Engineer: The target is large ribosomal subunit protein uL24 from a Nitrospirota bacterium.

Target sequence: MRIKKGDIVIVTAGAEKGKRGKVIEAIPSEGRVLIEKVNIIKRHQRPTQQQRQGGIIEREGKLSASNVQIFCSKCDRAVKMGVKKLKDGKKVRICRKCGDMLDLG

Starting minibinder: GKYSLEEVFERFKKIAKEEGFEEYARNIAHKIYHLGKRDKKFREYIQKFSEKEMKELLEIGREIWDKHPYASLKAIVKKAFNEVVNR

Backbone model:
């Protein structure tokens, strides 16, 4: 899975299709991600000894990484990702459409 | 003085890091850089922005970014830019 925490992505399928957001958690073992303010689900939280007031909480639900793509600022859209090896041996992710680096720094 | 576009990009990134707008603001800075390469009038204004104007652009842009997850980054930058310039 090439999507990582902090990436800006666009959802490419499902009810959230078209939304842009920041990846707040990547789960490589499941091939899934959490995206800030995307796919908000409601859960009933039962009271605990530390928190006596339960209720309905909202949080980001998991999305399959196959249903998101990296966002390219230059192209202003979801793009396919490539890899480029720099002269110092470091690898950077690039936009396959325009060639710009996706690792902004 | 007037900054090169590369200097403008680095200045926006520095401000973004100081203000805690990391991933959003780096993407905004990158879009500003490329818009400046293609749009002479935008470039001439953005090269002369003060630090205050740069901060305002990023802040206004973040509000639009948060409220409009479908909006293009170009639209966000142009709207925020116009609001700063028209003050």
């Amino acid at each position: 899975m090439r999507i990582k925490k902090g990436d800006i992505v666009i959802v490419t399928a499902g009810a959230e299709k078209g939304k842009r957001g920041k990846v707040i958690e990547a789960i490589p073992s499941e091939g899934r991600v959490l995206i800030e303010k995307v796919n908000i689900i409601k859960r009933h939280q039962r009271p605990t000894q530390q928190q006596r007031q339960g209720g309905i909480i909202e949080r980001e639900g998991k999305l399959s990484a196959s249903n998101v793509q990296i966002f390219c600022s230059k192209c202003d859209r979801a793009v396919k990702m490539g890899v480029k090896k720099l002269k110092d041996g470091k690898k950077v992710r690039i936009c396959r459409k325009c060639g710009d680096m996706l690792d902004l720094g | 003085g007037k900054y090169s576009l590369e200097e403008v990009f680095e200045r926006f990134k520095k401000i973004a890091k100081e203000e805690g707008f990391e991933e959003y603001a780096r993407n905004i800075a990158h879009k500003i850089y490329h818009l400046g390469k293609r749009d002479k009038k935008f470039r001439e204004y953005i090269q002369k922005f003060s630090e205050k104007e740069m901060k305002e652009l990023l802040e206004i842009g973040r509000e639009i970014w948060d409220k409009h997850p479908y909006a293009s980054l170009k639209a966000i930058v142009k709207k925020a830019f116009n609001e700063v310039v028209n003050r």

Analyst: Every structure and every effect on binding here comes from computation, with nothing measured.

Engineer: The binder's Asp66, in helix 4, forms a salt bridge with target Lys37. What does Asp66 to Ser do?

Analyst: It is expected to reduce affinity. Serine hydrogen-bonds to Lys37 but cannot pair with its charge, which probably explains the loss. The binder's His68 also gives up a backbone hydrogen bond to target Arg20. The starting design remains the reference.

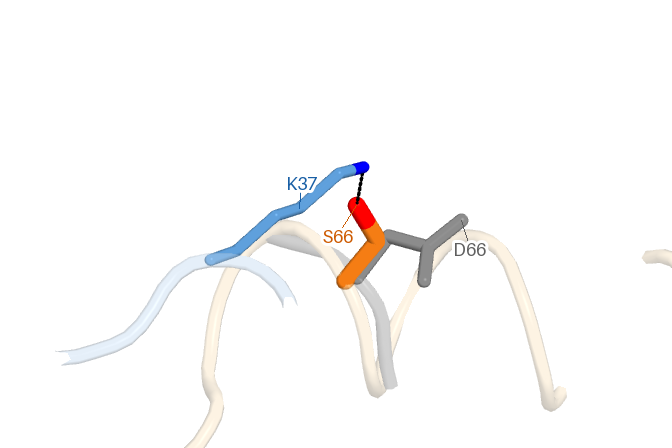
Asp66 to Ser beside target Lys37, with the old side chain gray, the new one orange and target residues blue. The close-ups each come from a single predicted structure, whose polar contacts are dashed; the text follows the consensus of the predictions, so the two can differ.

Engineer: Arg26, in the binder's helix 2, rests against target Leu104 and Gly105. What about Arg26 to Met?

Analyst: That variant is expected to be a stronger binder and becomes the reference. Methionine touches only Leu104, and a flexible, nonpolar side chain plausibly suits that leucine better than a charged one. The binder's Tyr24 gains hydrogen bonds to target Glu36 and the Lys22 backbone, though the His68 bond disappears again.

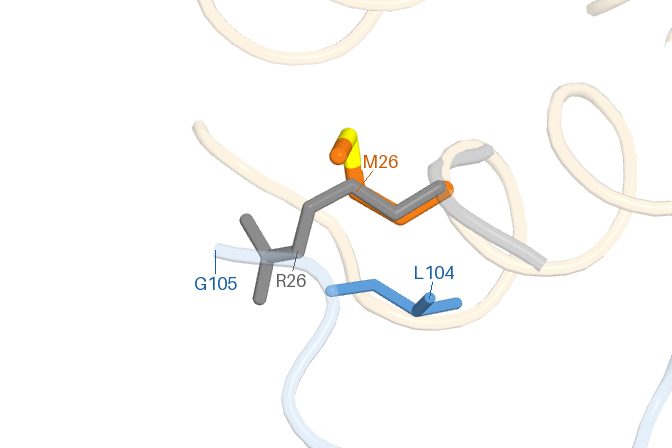
Arg26 to Met beside target Leu104 and Gly105.

Engineer: The binder's loop residue Tyr70 lies against target Gly18 and Lys19. How does Tyr70 to Arg fare?

Analyst: Predicted affinity is about the same, so the reference stays. Arginine keeps that packing and hydrogen-bonds to the backbone of target Ala15 and Lys17. It also brings positive charge near Lys19, while the binder's Tyr24 loses contact with target Ile8 and Lys22, so gains and losses may cancel.

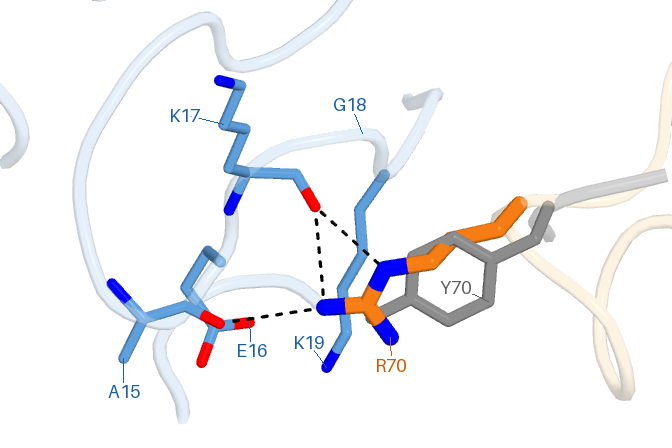
Tyr70 to Arg beside the target stretch from Ala15 to Lys19.

Engineer: Consider Tyr24 to Glu, Ala71 to Glu and Leu73 to Phe together. Tyr24 touches target Ile8, Lys22 and Glu36, and the Ala71 backbone bonds to target Arg20. Leu73, in helix 5, packs against target Phe71 and Ser73, with a backbone bond to Asp76.

Analyst: This is expected to be a far weaker binder, with no reliable bound structure, and is dropped. Glutamate at 24 could repel target Glu36, and the larger side chains at 71 and 73 could crowd the interface, but their effects cannot be separated.

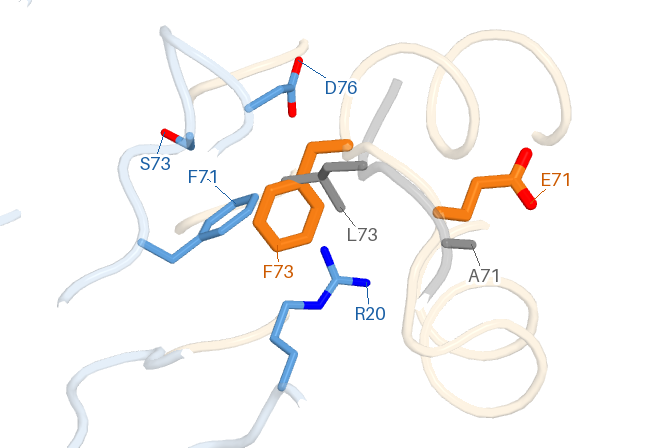
Leu73 to Phe and Ala71 to Glu beside target Arg20, Phe71, Ser73 and Asp76.

Engineer: What about Phe21 to Ala, Asp66 to Asn and Leu73 to Arg? Phe21 is a loop residue without steady target contact, Asp66 pairs with target Lys37, and Leu73 meets target Phe71.

Analyst: The combination is expected to reduce affinity sharply, and its placement on the target is uncertain. It removes a charge pair, puts a charge against an aromatic ring and may loosen the binder's fold. Any of these could matter, and none is kept.

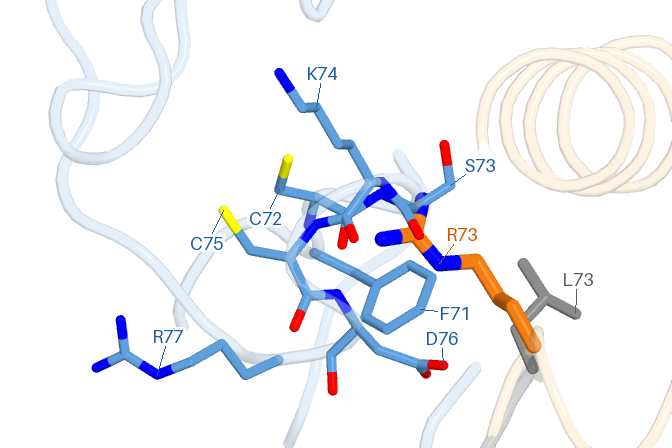
Leu73 to Arg, overlaid on the reference pose, beside the target stretch from Phe71 to Arg77.

Engineer: Trp65, in helix 4, packs against target Ile8 and Arg20. What follows from Trp65 to Leu alone?

Analyst: A much weaker binder is expected, with no dependable docking, so tryptophan stays. Its broad ring can cover both the isoleucine and the long arginine side chain. Leucine is also hydrophobic but presumably too small to span them.

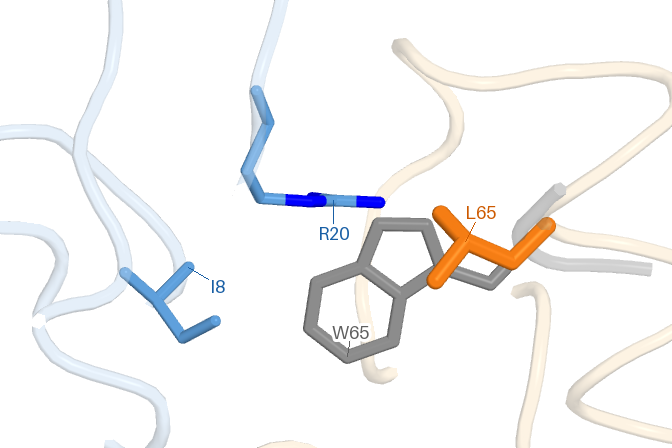
Trp65 to Leu, overlaid on the reference pose, beside target Ile8 and Arg20.

Engineer: Take Lys13 to Arg, Ala71 to Gly and Leu73 to Gln. Lys13, in helix 1, only grazes target Leu104. Ala71 bonds to target Arg20 through its backbone, and Leu73 sits against target Phe71 and Ser73.

Analyst: Together they are expected to reduce affinity greatly, leaving no clear binding mode, and the reference stands. Glycine may make the loop too mobile, and glutamine offers less nonpolar surface. Each variant that replaces Leu73 so far fares badly, but always with other replacements present.

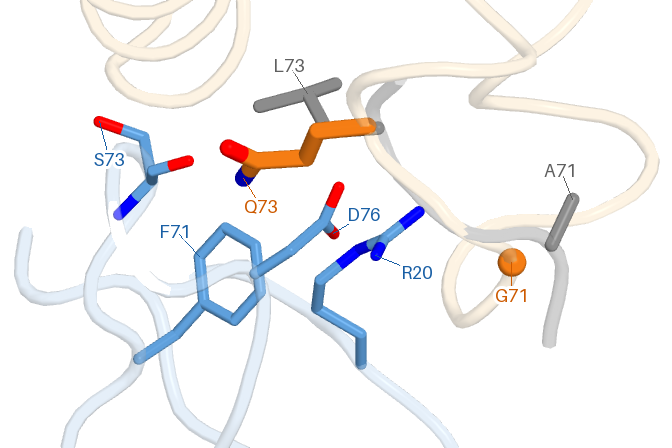
Leu73 to Gln and Ala71 to Gly, overlaid on the reference pose, beside target Arg20, Phe71, Ser73 and Asp76.

Engineer: The binder's Val8, in helix 1, has no steady contact with the target. What does Val8 to Ala do?

Analyst: It is expected to enhance affinity, and joins Met26 in the reference. Alanine makes no steady contact either, so the interface does not explain the gain. Its preference for helices might help the fold.

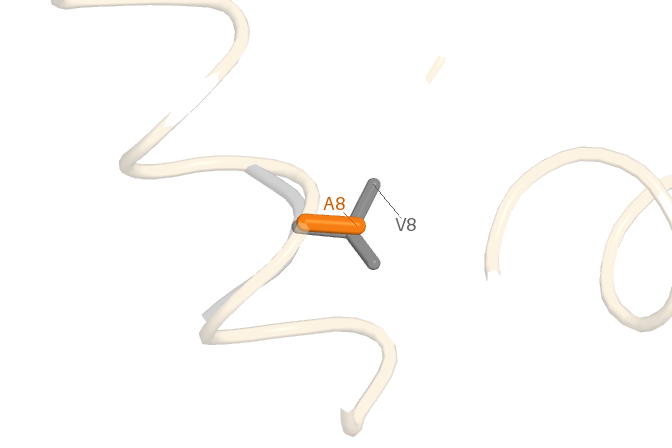
Val8 to Ala, with no target residue close enough to be drawn.

Engineer: Ala29, in helix 2, likewise makes no lasting target contact. And Ala29 to Ile?

Analyst: Affinity is expected to be essentially unchanged, and alanine stays. Isoleucine does not engage the target, but other contacts shift. The binder's Trp65 and His68 gain backbone bonds to target Arg20, while its Tyr24 loses a hydrogen bond to target Lys22 and its His30 loses those to target Ser73 and Asp100. These may offset each other.

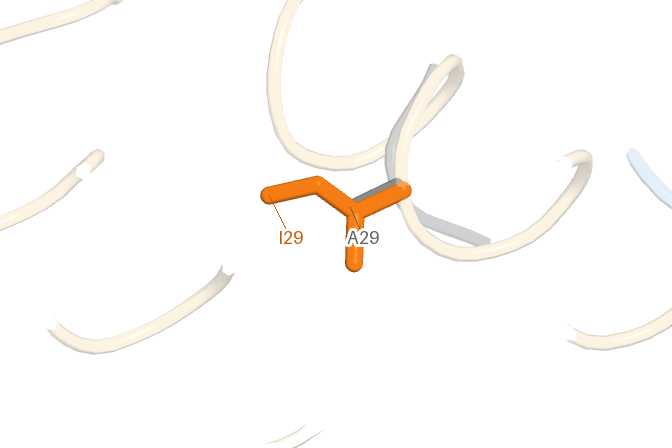
Ala29 to Ile, with no target residue near enough to show.

Engineer: Glu23, early in helix 2, touches target Gly6 and forms a salt bridge with target Lys22. How about Glu23 to Pro?

Analyst: The result is expected to be a weaker binder and is set aside. Proline packs against target Ile8 and Lys22, but in this setting that apparently does not make up for the lost charge pair.

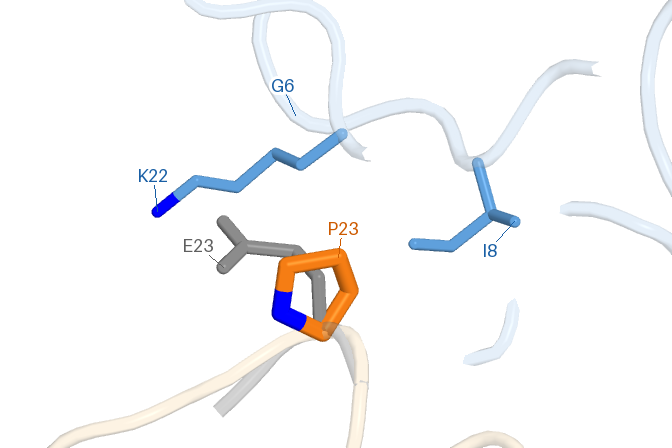
Glu23 to Pro beside target Gly6, Ile8 and Lys22.

Engineer: Suppose Lys31 to Asn, His34 to Trp and Asp66 to Glu come together. In helix 2, Lys31 pairs with target Asp76 and bonds to the backbone of target Ser73 and Lys74, while His34 touches that Lys74 and bonds to target Asp100. Asp66 pairs with target Lys37.

Analyst: They are expected to reduce affinity steeply, with no trustworthy complex, and are discarded. Asparagine lacks lysine's reach and charge, tryptophan is much bulkier than histidine, and glutamate moves the acid outward. Which matters most is unresolved.

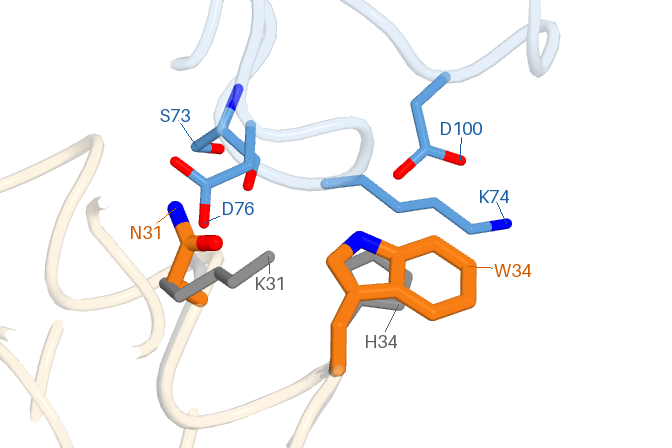
Lys31 to Asn and His34 to Trp, overlaid on the reference pose, beside target Ser73, Lys74, Asp76 and Asp100.

Engineer: What about Lys31 to Glu by itself, at that same site between target Asp76 and the neighbouring backbone?

Analyst: It is expected to be a far weaker binder with no settled placement, so lysine stays. Glutamate would face a like charge and cannot donate hydrogen bonds to backbone carbonyls. This pocket seems to need a positive donor, which also fits the asparagine variant.

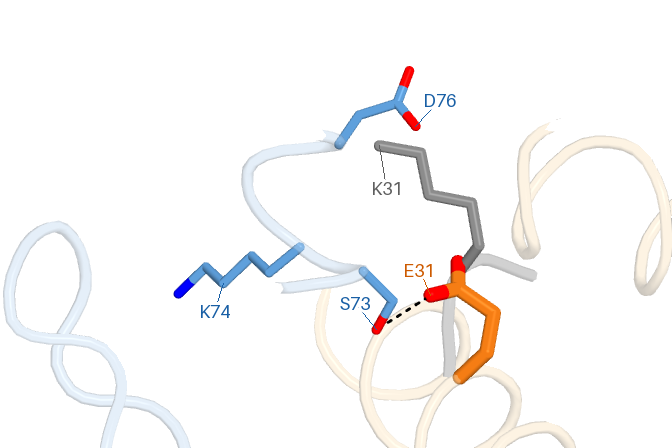
Lys31 to Glu beside target Ser73, Lys74 and Asp76.

Engineer: Asn27, in helix 2, touches target Ser73. What does Asn27 to Leu bring?

Analyst: It is expected to reduce affinity, so it is not adopted. Leucine reaches target Ile8, Phe71 and Leu104 as well as Ser73, yet the binder's Tyr24 loses its bond to the target Lys22 backbone and its His30 stops packing against target Asp100. Despite some gains near target Arg20, the added nonpolar surface may unsettle its neighbours.

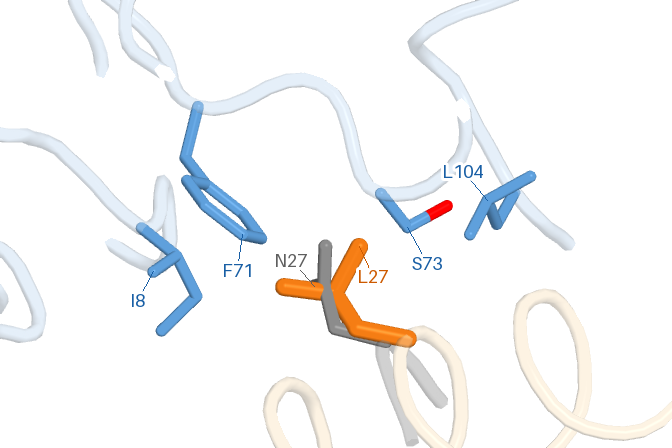
Asn27 to Leu beside target Ile8, Phe71, Ser73 and Leu104.

Engineer: Met26 packs against target Leu104. With Ala8 now present, what does Met26 to Arg do?

Analyst: A much weaker binder is expected, and methionine is retained. Arginine only brushes target Leu104 and Gly105, and a new salt bridge from the binder's Glu22 to target Lys22 does not compensate. Both directions of this swap suggest that Leu104 prefers a nonpolar partner.

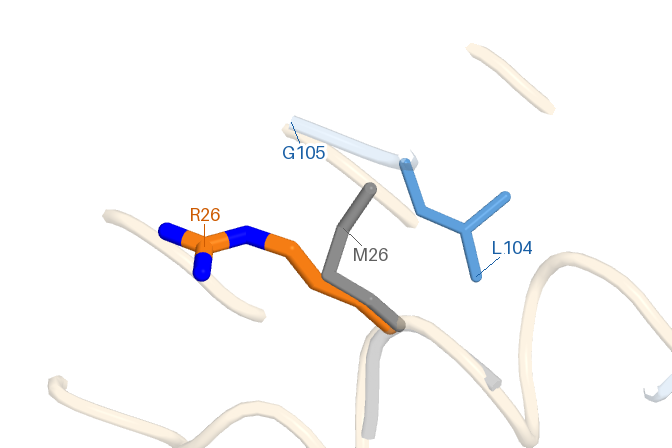
Met26 to Arg beside target Leu104 and Gly105.

Engineer: The binder's loop residue Ser72 makes only glancing contact with target Arg20 and Asp76. What of Ser72 to Trp?

Analyst: That is expected to reduce affinity severely, with no convincing bound arrangement, so serine stays. The binder's backbone bonds to the target on both sides of this position, and a large ring probably cannot fit without prying those bonds apart.

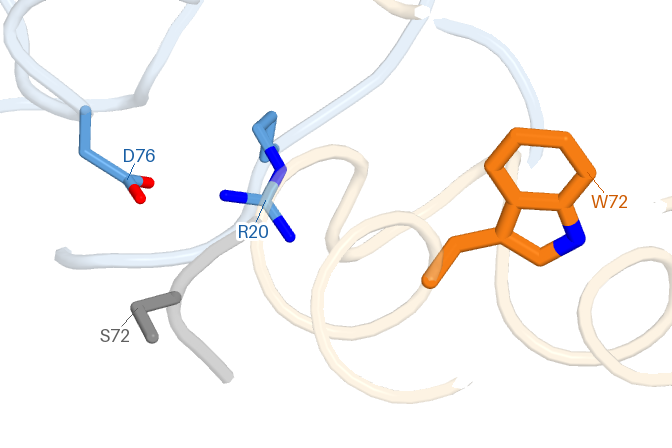
Ser72 to Trp, overlaid on the reference pose, beside target Arg20 and Asp76.

Engineer: Consider Met26 to Ile, His34 to Lys and Asp66 to Ser. Met26 meets target Leu104, His34 meets target Lys74 and Asp100, and Asp66 pairs with target Lys37.

Analyst: This variant is expected to be a far weaker binder, cannot be placed reliably, and is dropped. Ser66 is already unfavorable alone. Branched isoleucine may fit poorly and the new lysine may repel target Lys74, but neither is isolated.

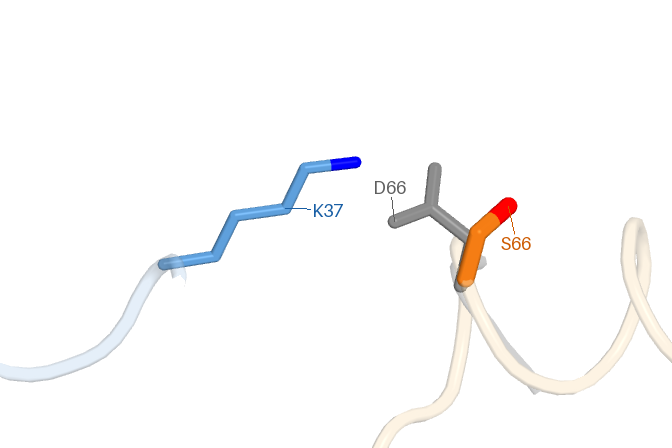
Asp66 to Ser, overlaid on the reference pose, beside target Lys37.

Engineer: How do Glu23 to Pro, Ile32 to Val and Tyr70 to Arg behave together? Glu23 pairs with target Lys22, Ile32 in helix 2 has no steady target contact, and Tyr70 lies against target Gly18 and Lys19.

Analyst: They are expected to enhance affinity, making this the reference. Pro23 packs against target Ile8 and Lys22, Arg70 bonds to the backbone of target Ala15 and Lys17, and Val32 still has no steady contact. The binder's Arg62 gains a salt bridge with target Glu36 and its Trp65 bonds to the target Arg20 backbone, while its Asn27 and His30 lose some packing. Separately, Pro23 is unfavorable and Arg70 neutral, and Val32 never appears alone, so no single replacement earns the credit.

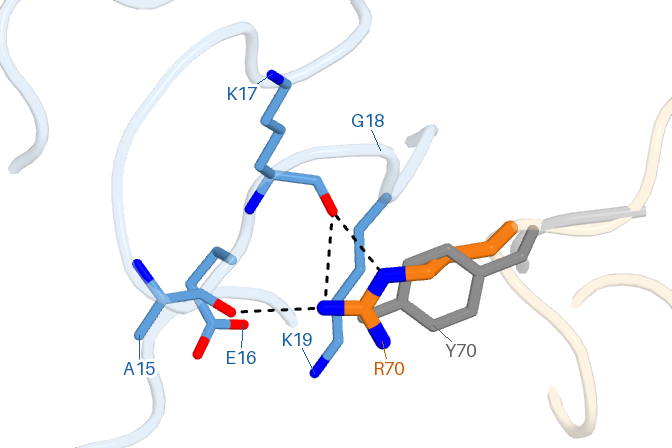
Tyr70 to Arg beside target Ala15, Glu16, Lys17, Gly18 and Lys19.

Engineer: Which design is best overall?

Analyst: That one, carrying Ala8, Pro23, Met26, Val32 and Arg70. It is expected to be a far stronger binder than the start, and its interface is predicted with confidence.

Final sequence: GKYSLEEAFERFKKIAKEEGFEPYAMNIAHKVYHLGKRDKKFREYIQKFSEKEMKELLEIGREIWDKHPRASLKAIVKKAFNEVVNR

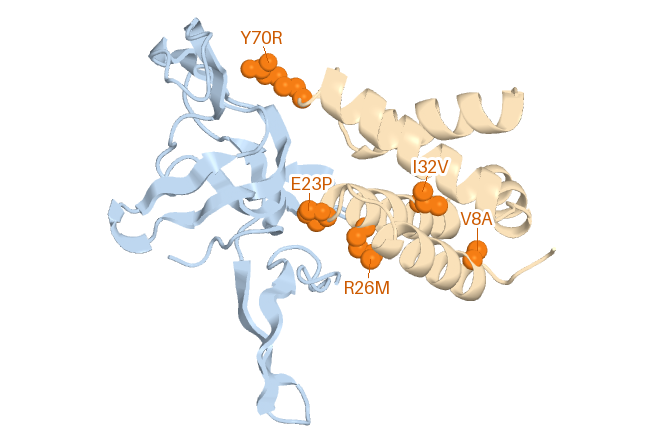
The whole final complex, with the target pale blue, the binder pale orange and side chains that differ from the start as orange spheres.

Engineer: What does this target want from a binder?

Analyst: The predictions most clearly favor a broad aromatic at binder position 65 over target Ile8 and Arg20, and a positive hydrogen-bond donor at 31 beside target Asp76. They also favor methionine at 26 against target Leu104, aspartate at 66 opposite target Lys37, and a small residue at 72, where the surrounding backbone bonds to target Arg20 and Asp76.

The binder's Tyr24, His30, His34, Ala71 and Leu73 also carry the modelled interface, though none is replaced alone. Ala8 is favored for unclear reasons, and Pro23, Val32 and Arg70 only as a set. The predictions argue against an acid at 31, arginine at 26, leucine at 65, serine at 66 and bulk at 72. They also disfavor leucine at 27, even though it touches more of the target.